The target is a PilZ domain-containing protein from Pseudomonadaceae.

Target sequence: MNERRKLERHHVSSSLEVYDLDSGELLGRVVDLHTEGLMLLSERPIELNRAWALQVNLPMTLNGVSEFMLDAESRWHRESMAGGQYWTGLQFTHLPDESRRCIERMVSSR

Starting nanobody binder, numbered sequentially along the chain: EVQLVESGGGLVQPGGSLRLSCAASGFTFSDSYMHWVRQAPGKGLEWIGRISRGGSTAYAPSLKSLVTISRDNSKNTLYLQMNSLRAEDTATYYCVRLGAPNEPDAPEHWGQGTTVTVSS

The two are predicted to dock like this:
Amino acid sequence: MNERRKLERHHVSSSLEVYDLDSGELLGRVVDLHTEGLMLLSERPIELNRAWALQVNLPMTLNGVSEFMLDAESRWHRESMAGGQYWTGLQFTHLPDESRRCIERMVSSR
Amino acid sequence: EVQLVESGGGLVQPGGSLRLSCAASGFTFSDSYMHWVRQAPGKGLEWIGRISRGGSTAYAPSLKSLVTISRDNSKNTLYLQMNSLRAEDTATYYCVRLGAPNEPDAPEHWGQGTTVTVSS
């Protein structure tokens, strides 16, 4: 039985932080979320047209989960009007059922 | 000219509630995808949530039980209701027009912010 890959948590942030599972580095913070993708705010531009294995860290435990994993492709970025920060749109390419359920708890269907 | 003007900030005691408003002009508000973000002193931007054109909402999970985003398209106004306020909710709150994740060309506009101070 293989241990599930994940990054160890060294602190808890009040925001949804997104880490690259391959490098362990923080990519940015979530600034929008739905079941087909998410948008990041980051301190540097994120490489485009790249496949990412990602860990999203929750600021608290939600139904026994404090993080979830997904695969996504970075599709676009642009520098925010505030300067020095970047919006990045990511499209999910694989969203495990556990991760989908976490996202659905954060999104209302209105 | 596009304008977003936040109001309703001020000093509140811990445990209190506050409703912020964002008056929009210069664009078709009913077509907008709107966000609330905040910035505490000395900290980075923190996303609170968003409301779609059709009223669908998503929230940062740490705030979901404490905040509600709504809109009144007849008044061109976005709202943020905040409950059970604590000292860590002290921040400048911004109303932001920004598209959905699949809308790279949607316009980006920021309000000037309204300051909320939670102190006893």
């Amino acid at each position: 039985m293989n241990e599930r890959r994940k990054l160890e948590r060294h602190h808890v942030s009040s925001s949804l932080e997104v880490y690259d599972l391959d490098s362990g580095e923080l990519l940015g913070r979530v600034v929008d979320l739905h079941t087909e993708g998410l948008m990041l705010l980051s301190e540097r531009p994120i490489e485009l047209n790249r496949a990412w294995a990602l860990q999203v860290n929750l600021p608290m435990t939600l139904n026994g989960v404090s993080e979830f994993m997904l695969d996504a492709e970075s599709r676009w970025h642009r520098e925010s009007m505030a300067g020095g920060q970047y919006w990045t749109g990511l499209q999910f390419t694989h969203l495990p059922d556990e991760s989908r359920r976490c996202i659905e708890r954060m999104v209302s269907s209105r | 000219e596009v304008q977003l003007v936040e109001s309703g900030g001020g000093l509140v005691q811990p445990g209190g509630s506050l409703r912020l408003s964002c008056a929009a002009s210069g664009f078709t508000f009913s077509d907008s995808y709107m966000h609330w973000v905040r910035q505490a002193p000395g900290k980075g931007l923190e996303w609170i949530g968003r409301i779609s054109r059709g009223g669908s909402t998503a929230y940062a999970p740490s705030l979901k039980s404490l905040v509600t985003i709504s809109r009144d398209n007849s008044k061109n106004t976005l709202y943020l209701q905040m409950n059970s306020l604590r000292a860590e909710d002290t921040a400048t709150y911004y109303c932001v027009r920004l598209g959905a994740p699949n809308e790279p060309d949607a316009p980006e506009h920021w309000g000037q912010g309204t300051t909320v101070t939670v102190s006893s």

All structures and binding outcomes here are predictions from modelled complexes, not measurements.

## Mutant 1: A106P

With A106P, the binder is predicted to bind the target less avidly. In CDR3, A106 hydrogen-bonds through its backbone to target R78. Proline keeps that bond and adds contact with target W76, but binder Y33 loses target D32 and binder P101 loses target M39. The rigid ring may shift the loop unfavourably. The starting design remains the parent sequence.

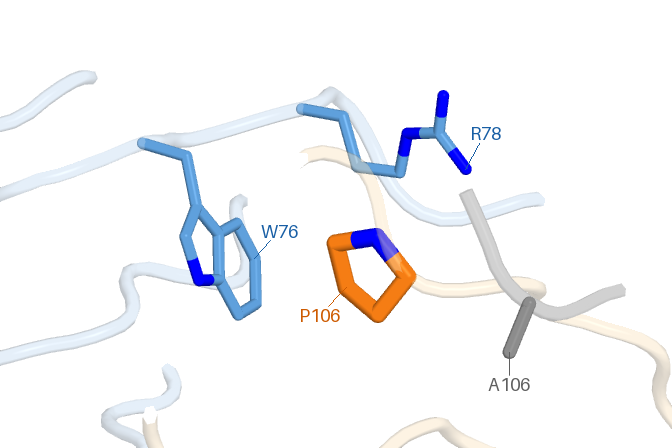
A106P beside target W76 and R78, with the old side chain gray, the new one orange and target residues blue. In every panel, a dashed line is a polar contact in that particular model; the text counts only contacts that most of the models share.

## Mutant 2: A58V

A58V is expected to leave the binder holding the target about as tightly as before. Both alanine and valine at this CDR2 position rest against target V107. Elsewhere, binder S62 gains contact with target S14, while binder Y33 and P61 lose target D32 and M106, respectively. The mutation is not kept.

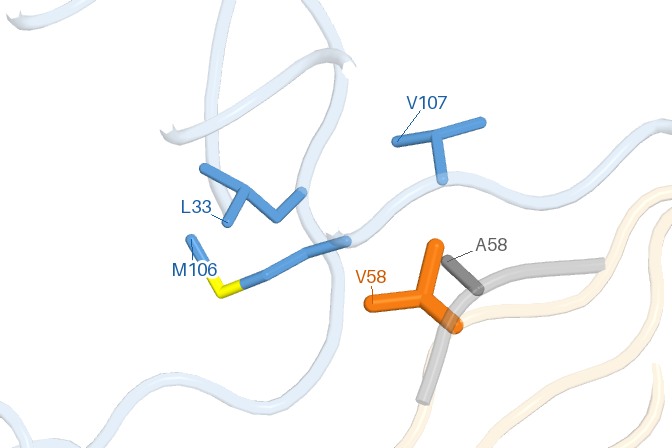
A58V with target L33, M106 and V107.

## Mutant 3: Y33K and P107E

Together, Y33K and P107E push predicted binding downward. In the parent sequence, Y33 of CDR1 lies against target D32 and hydrogen-bonds to it, while P107 of CDR3 only grazes target R78. The mutant cannot be placed reliably on the target, so its contacts are unknown and neither mutation can be singled out. Both are dropped.

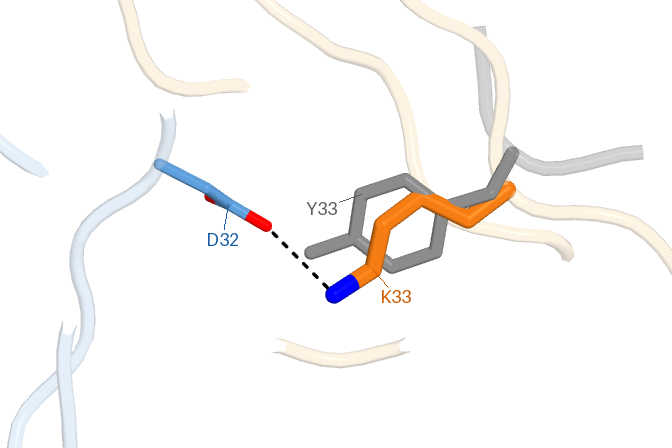
Y33K with target D32.

## Mutant 4: P101W

Under P101W, interaction with the target is predicted to be strongly favoured. The CDR3 proline touches target D32, H34, L38 and M39. Tryptophan keeps the last three and extends to target E36, G37, L90 and Q91. Its backbone retains a hydrogen bond to target W76 and adds one to D32. The broad indole ring probably covers surface that proline cannot reach. This mutant becomes the parent sequence.

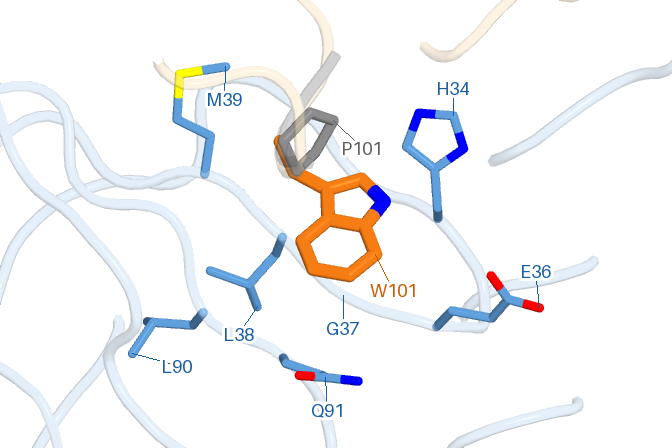
P101W among target H34, E36, G37, L38, M39, L90 and Q91.

## Mutant 5: A100S

In the prediction, A100S renders the binder about as potent at binding as the parent sequence. Alanine in CDR3 only brushes the target, whereas serine hydrogen-bonds to target D32 and H34. Such bonds may merely repay the cost of stripping water from polar groups. The parent sequence is unchanged.

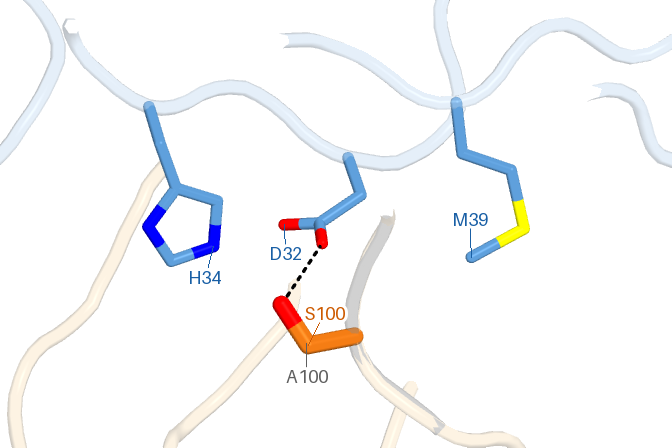
A100S near target D32, H34 and M39.

## Mutant 6: W101R

With W101R, the binder is expected to bind far less avidly. Tryptophan's broad contact around target L38 and M39 is given up, and no dependable arrangement emerges for the mutant. A flexible, charged chain is probably a poor substitute for the aromatic ring. W101 stays.

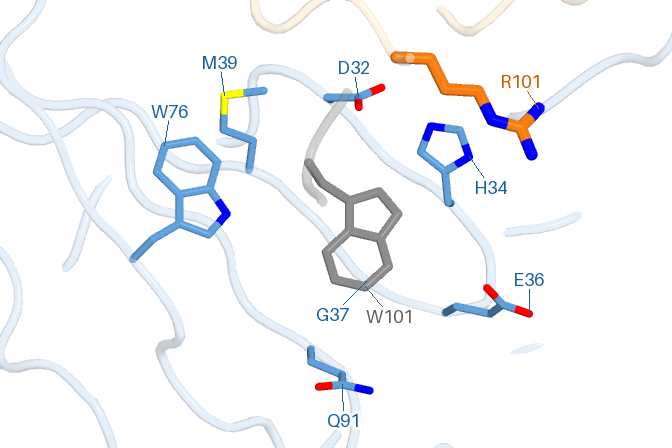
W101R laid onto the parent's pose, near target D32, H34, E36, M39 and W76.

## Mutant 7: A58V

On the parent sequence that now carries W101, A58V leaves the modelled binder holding the target more tightly. Valine, like alanine, touches target V107. Binder W101 gains packing against target D32 as binder Y33 loses it, and hydrogen bonds from binder R50 and T57 to the target backbone disappear.

These contacts do not clearly explain the gain, but the comparison with mutant 2 shows that a mutation's effect can depend on its background. V58 is carried forward.

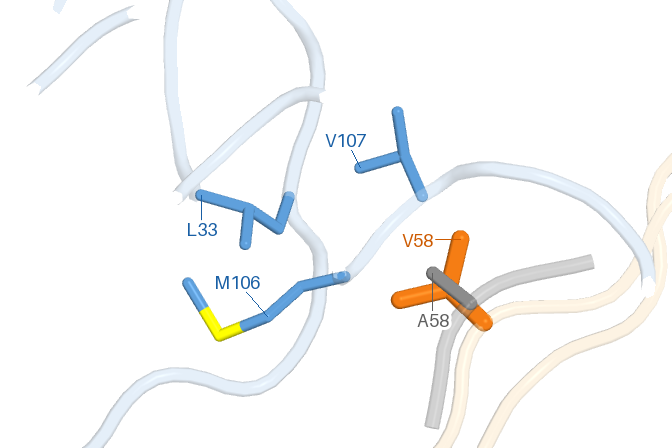
A58V beside target L33, M106 and V107.

## Mutant 8: V58I and L98P

V58I and L98P push computed binding sharply downward. Binder position 58 trades target V107 for L33. In CDR3, L98 lies against target M39 and W87; proline keeps W87 and gains a backbone hydrogen bond to target R78, but loses M39. Lost hydrophobic contact or a constrained loop could be responsible, though the two mutations' effects cannot be separated. Neither is kept.

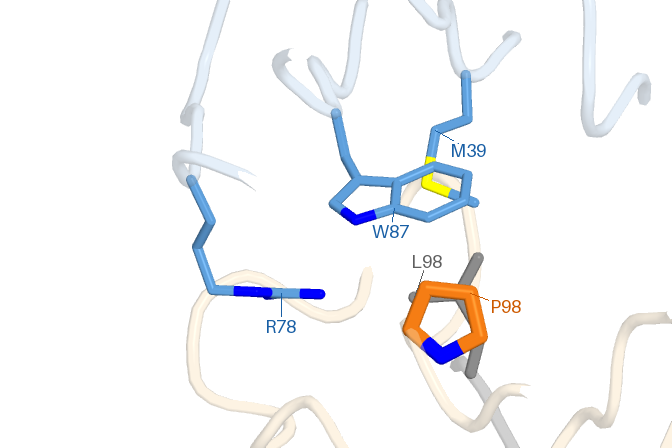
L98P with target M39, R78 and W87.

## Mutant 9: E103D

Under E103D, the predicted interaction is essentially unaffected. Either acid at this CDR3 position only skims target W76, so shortening the side chain probably has little to disturb. The parent sequence keeps E103.

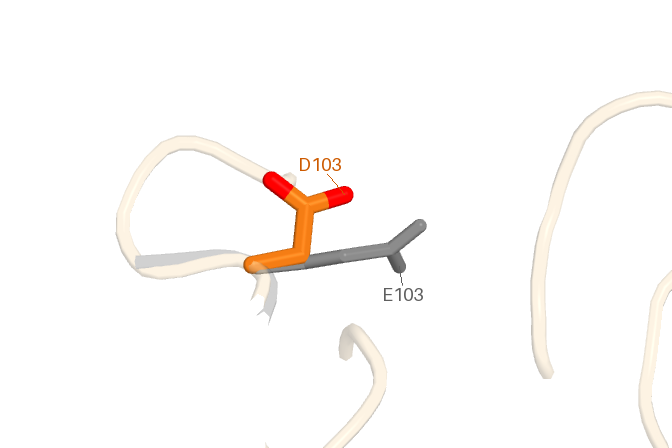
E103D, with no target residue close enough to be drawn.

## Mutant 10: R50Y

R50Y is predicted to make the binder less potent at binding than the parent sequence. In CDR2, R50 forms a salt bridge with target D32. Tyrosine touches and hydrogen-bonds to the same aspartate, but it is neutral, which suggests that the charge pairing matters. R50 stays.

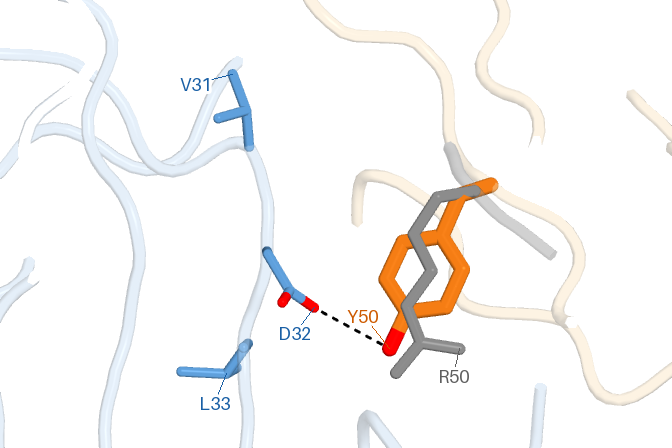
R50Y beside target V31, D32 and L33.

## Mutant 11: W101Y and E103D

With W101Y and E103D, the modelled binder binds less avidly. Tyrosine preserves the backbone hydrogen bonds to target D32 and W76, but loses packing against D32, L90 and Q91. Binder position 103 still only skims target W76. Since E103D alone changes little, the smaller ring at 101 is the likelier cause. Both mutations are dropped.

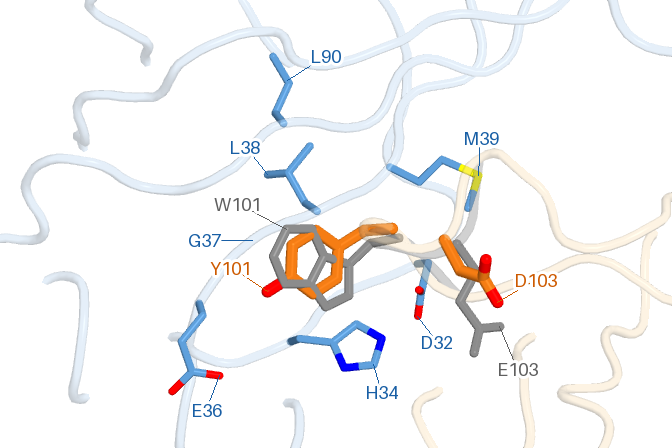
W101Y and E103D with target D32, H34, E36, G37, L38, M39 and L90.

## Mutant 12: E108D

E108D is expected to leave the binder attached less tightly. In CDR3, E108 nestles against target S80, M81 and W87 and hydrogen-bonds to all three, to M81 through that residue's backbone. Aspartate keeps these contacts, although binder W110 loses target A82. The contacts explain little here; perhaps the shorter chain makes the same bonds with poorer geometry. E108 stays.

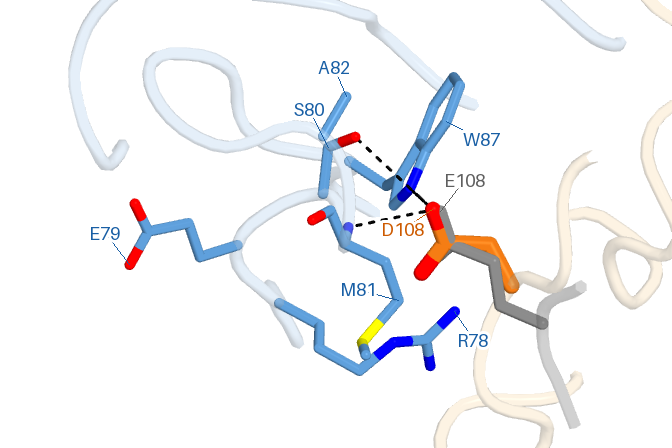
E108D among target R78, E79, S80, M81, A82 and W87.

## Mutant 13: W101K

W101K drives predicted binding steeply downward. As with arginine, the ring that spans target H34 to Q91 is gone, and the complex cannot be modelled with confidence. Although target D32 and E36 are nearby, positive charge does not appear to compensate for lost aromatic packing. The mutation is discarded.

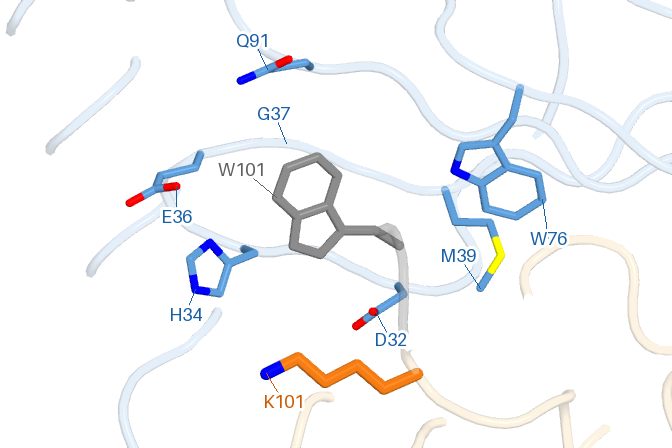
W101K laid onto the parent's pose, near target D32, H34, E36, M39 and W76.

## Mutant 14: E108Y

Under E108Y, the computed interaction is strongly disfavoured. Tyrosine keeps the hydrogen bonds to target M81 and W87 and reaches R78, but loses the bond to S80 and the packing against M81. Framework contacts also shift, with binder K64 losing its bond to the backbone of target R105. Taken with E108D, this suggests a site suited to glutamate's length and shape. E108 is retained.

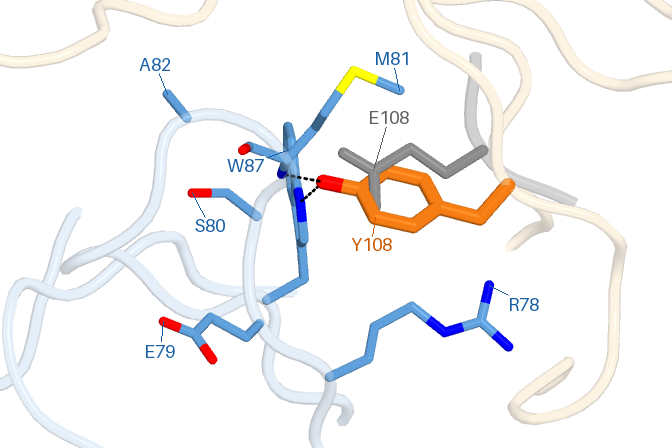
E108Y among target R78, E79, S80, M81, A82 and W87.

## Mutant 15: A100R

Relative to the parent sequence, A100R is expected to render the binder less potent at binding. Alanine lightly touches target D32, M39 and W76. Arginine leans on target H34, and neighbouring binder W101 loses its packing against target D32. The long side chain may crowd the loop, and it is not kept.

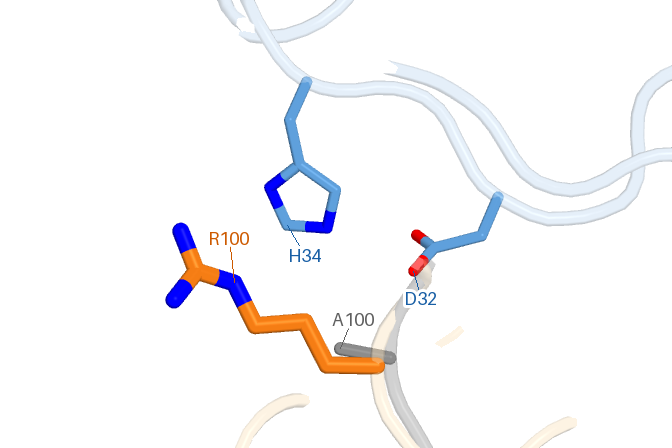
A100R beside target D32 and H34.

## Mutant 16: W101F and A106Y

With W101F and A106Y, the binder is predicted to bind less avidly. Phenylalanine retains most of tryptophan's partners but loses both packing and a backbone hydrogen bond with target D32. Y106 keeps alanine's backbone bond to target R78. Among other shifts, binder L98 loses target M39. Either mutation could account for the decline, and neither is carried forward.

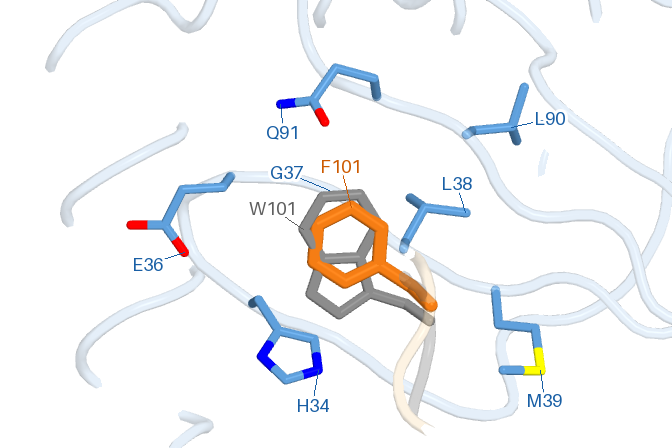
W101F among target H34, E36, G37, L38, M39, L90 and Q91.

## Mutant 17: L98K and D105I

L98K and D105I leave the modelled binder holding the target less tightly. Lysine keeps leucine's contacts with target M39 and W87, and CDR3 position 105 remains marginally in touch with target R78. Binder A106 loses its backbone bond to that arginine. Placing a charge against hydrophobic residues may be costly, but neither mutation is tested alone. Both are dropped.

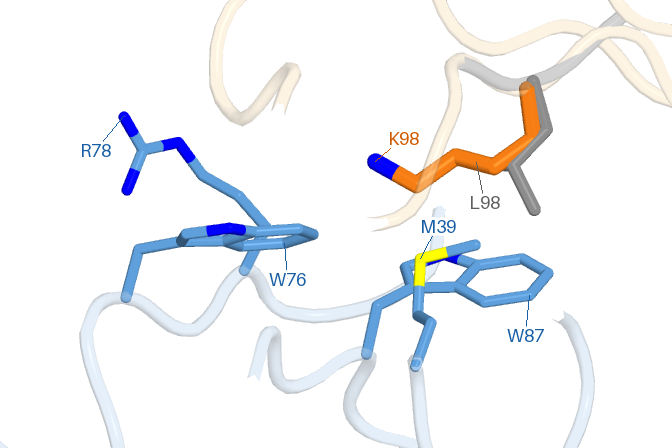
L98K with target M39, W76, R78 and W87.

## Mutant 18: R50Q

R50Q pushes predicted binding far downward. The salt bridge to target D32 becomes a hydrogen bond, and binder framework residues loosen too: W47 loses its bond to target V31 and its contact with D32, and L45 loses target L41. A new salt bridge between binder E108 and target R78 apparently cannot compensate. As with tyrosine, a neutral partner for D32 seems insufficient, and R50 stays.

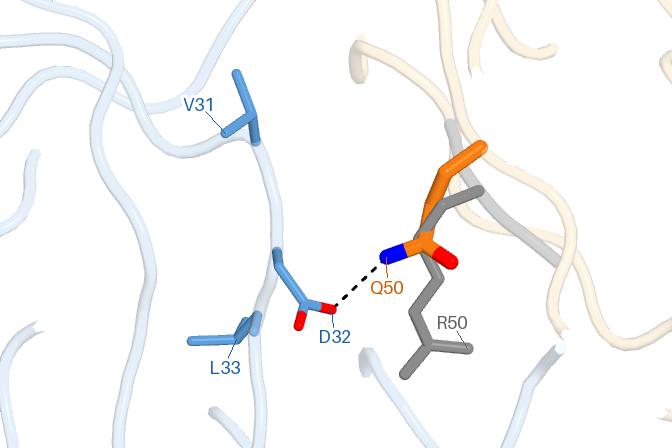
R50Q beside target V31, D32 and L33.

## Mutant 19: V58L and A100S

Under V58L and A100S, interaction with the target is predicted to be favoured. Leucine exchanges valine's contact with target V107 for D32, L33 and M106, while serine turns alanine's glancing contact into hydrogen bonds with target D32 and H34. Binder Y33 and R50 gain bonds to target H34 and the L33 backbone, respectively, although binder L45 and W47 lose contacts.

A100S alone makes little difference on an earlier parent, which points toward leucine's wider reach, but the pair may also cooperate. Both mutations are kept.

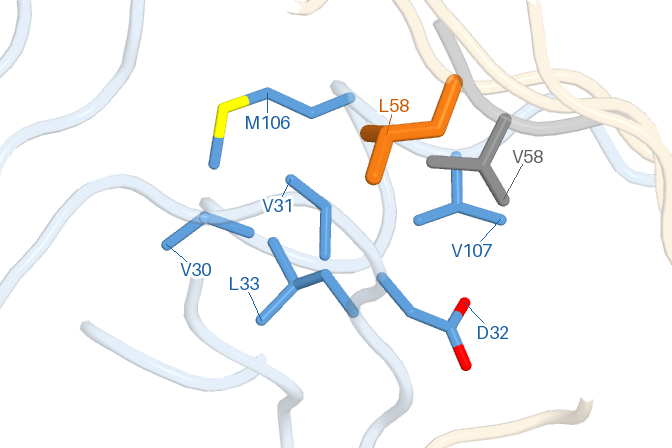
V58L among target V30, V31, D32, L33, M106 and V107.

## What the target wants from a binder

The best design overall carries A58L, A100S and P101W, and is predicted to bind far better than the start.

Final sequence: EVQLVESGGGLVQPGGSLRLSCAASGFTFSDSYMHWVRQAPGKGLEWIGRISRGGSTLYAPSLKSLVTISRDNSKNTLYLQMNSLRAEDTATYYCVRLGSWNEPDAPEHWGQGTTVTVSS

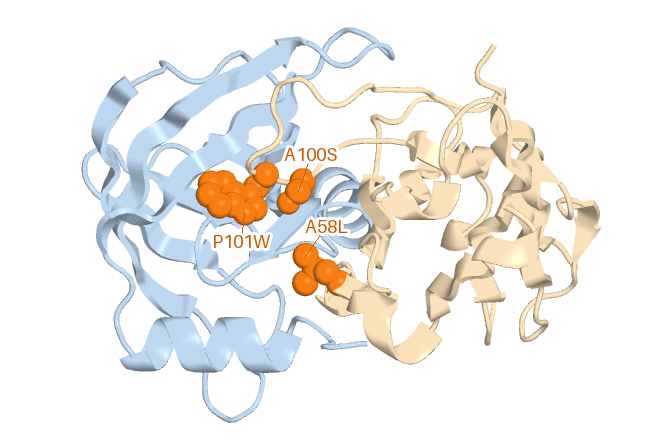
The final complex, with the target pale blue, the binder pale orange and side chains that differ from the start as orange spheres.

Above all, the predictions favour tryptophan at binder position 101, spread across target H34, E36 to M39, L90 and Q91. They also favour arginine at 50 to pair with target D32, and glutamate at 108 to bond with target S80, M81 and W87. With W101 present, binder position 58 benefits from an aliphatic side chain larger than alanine, the best combination being leucine there with serine at 100. Leucine at 98 appears to suit target M39 and W87, although that evidence comes from double mutants. Binder position 103 accepts either acid.

The predictions argue most strongly against arginine or lysine at 101, glutamine at 50 and tyrosine at 108. They also disfavour tyrosine at 50, aspartate at 108, arginine at 100 and proline at 106, as well as the double mutants that shrink the ring at 101, replace L98, or combine Y33K with P107E.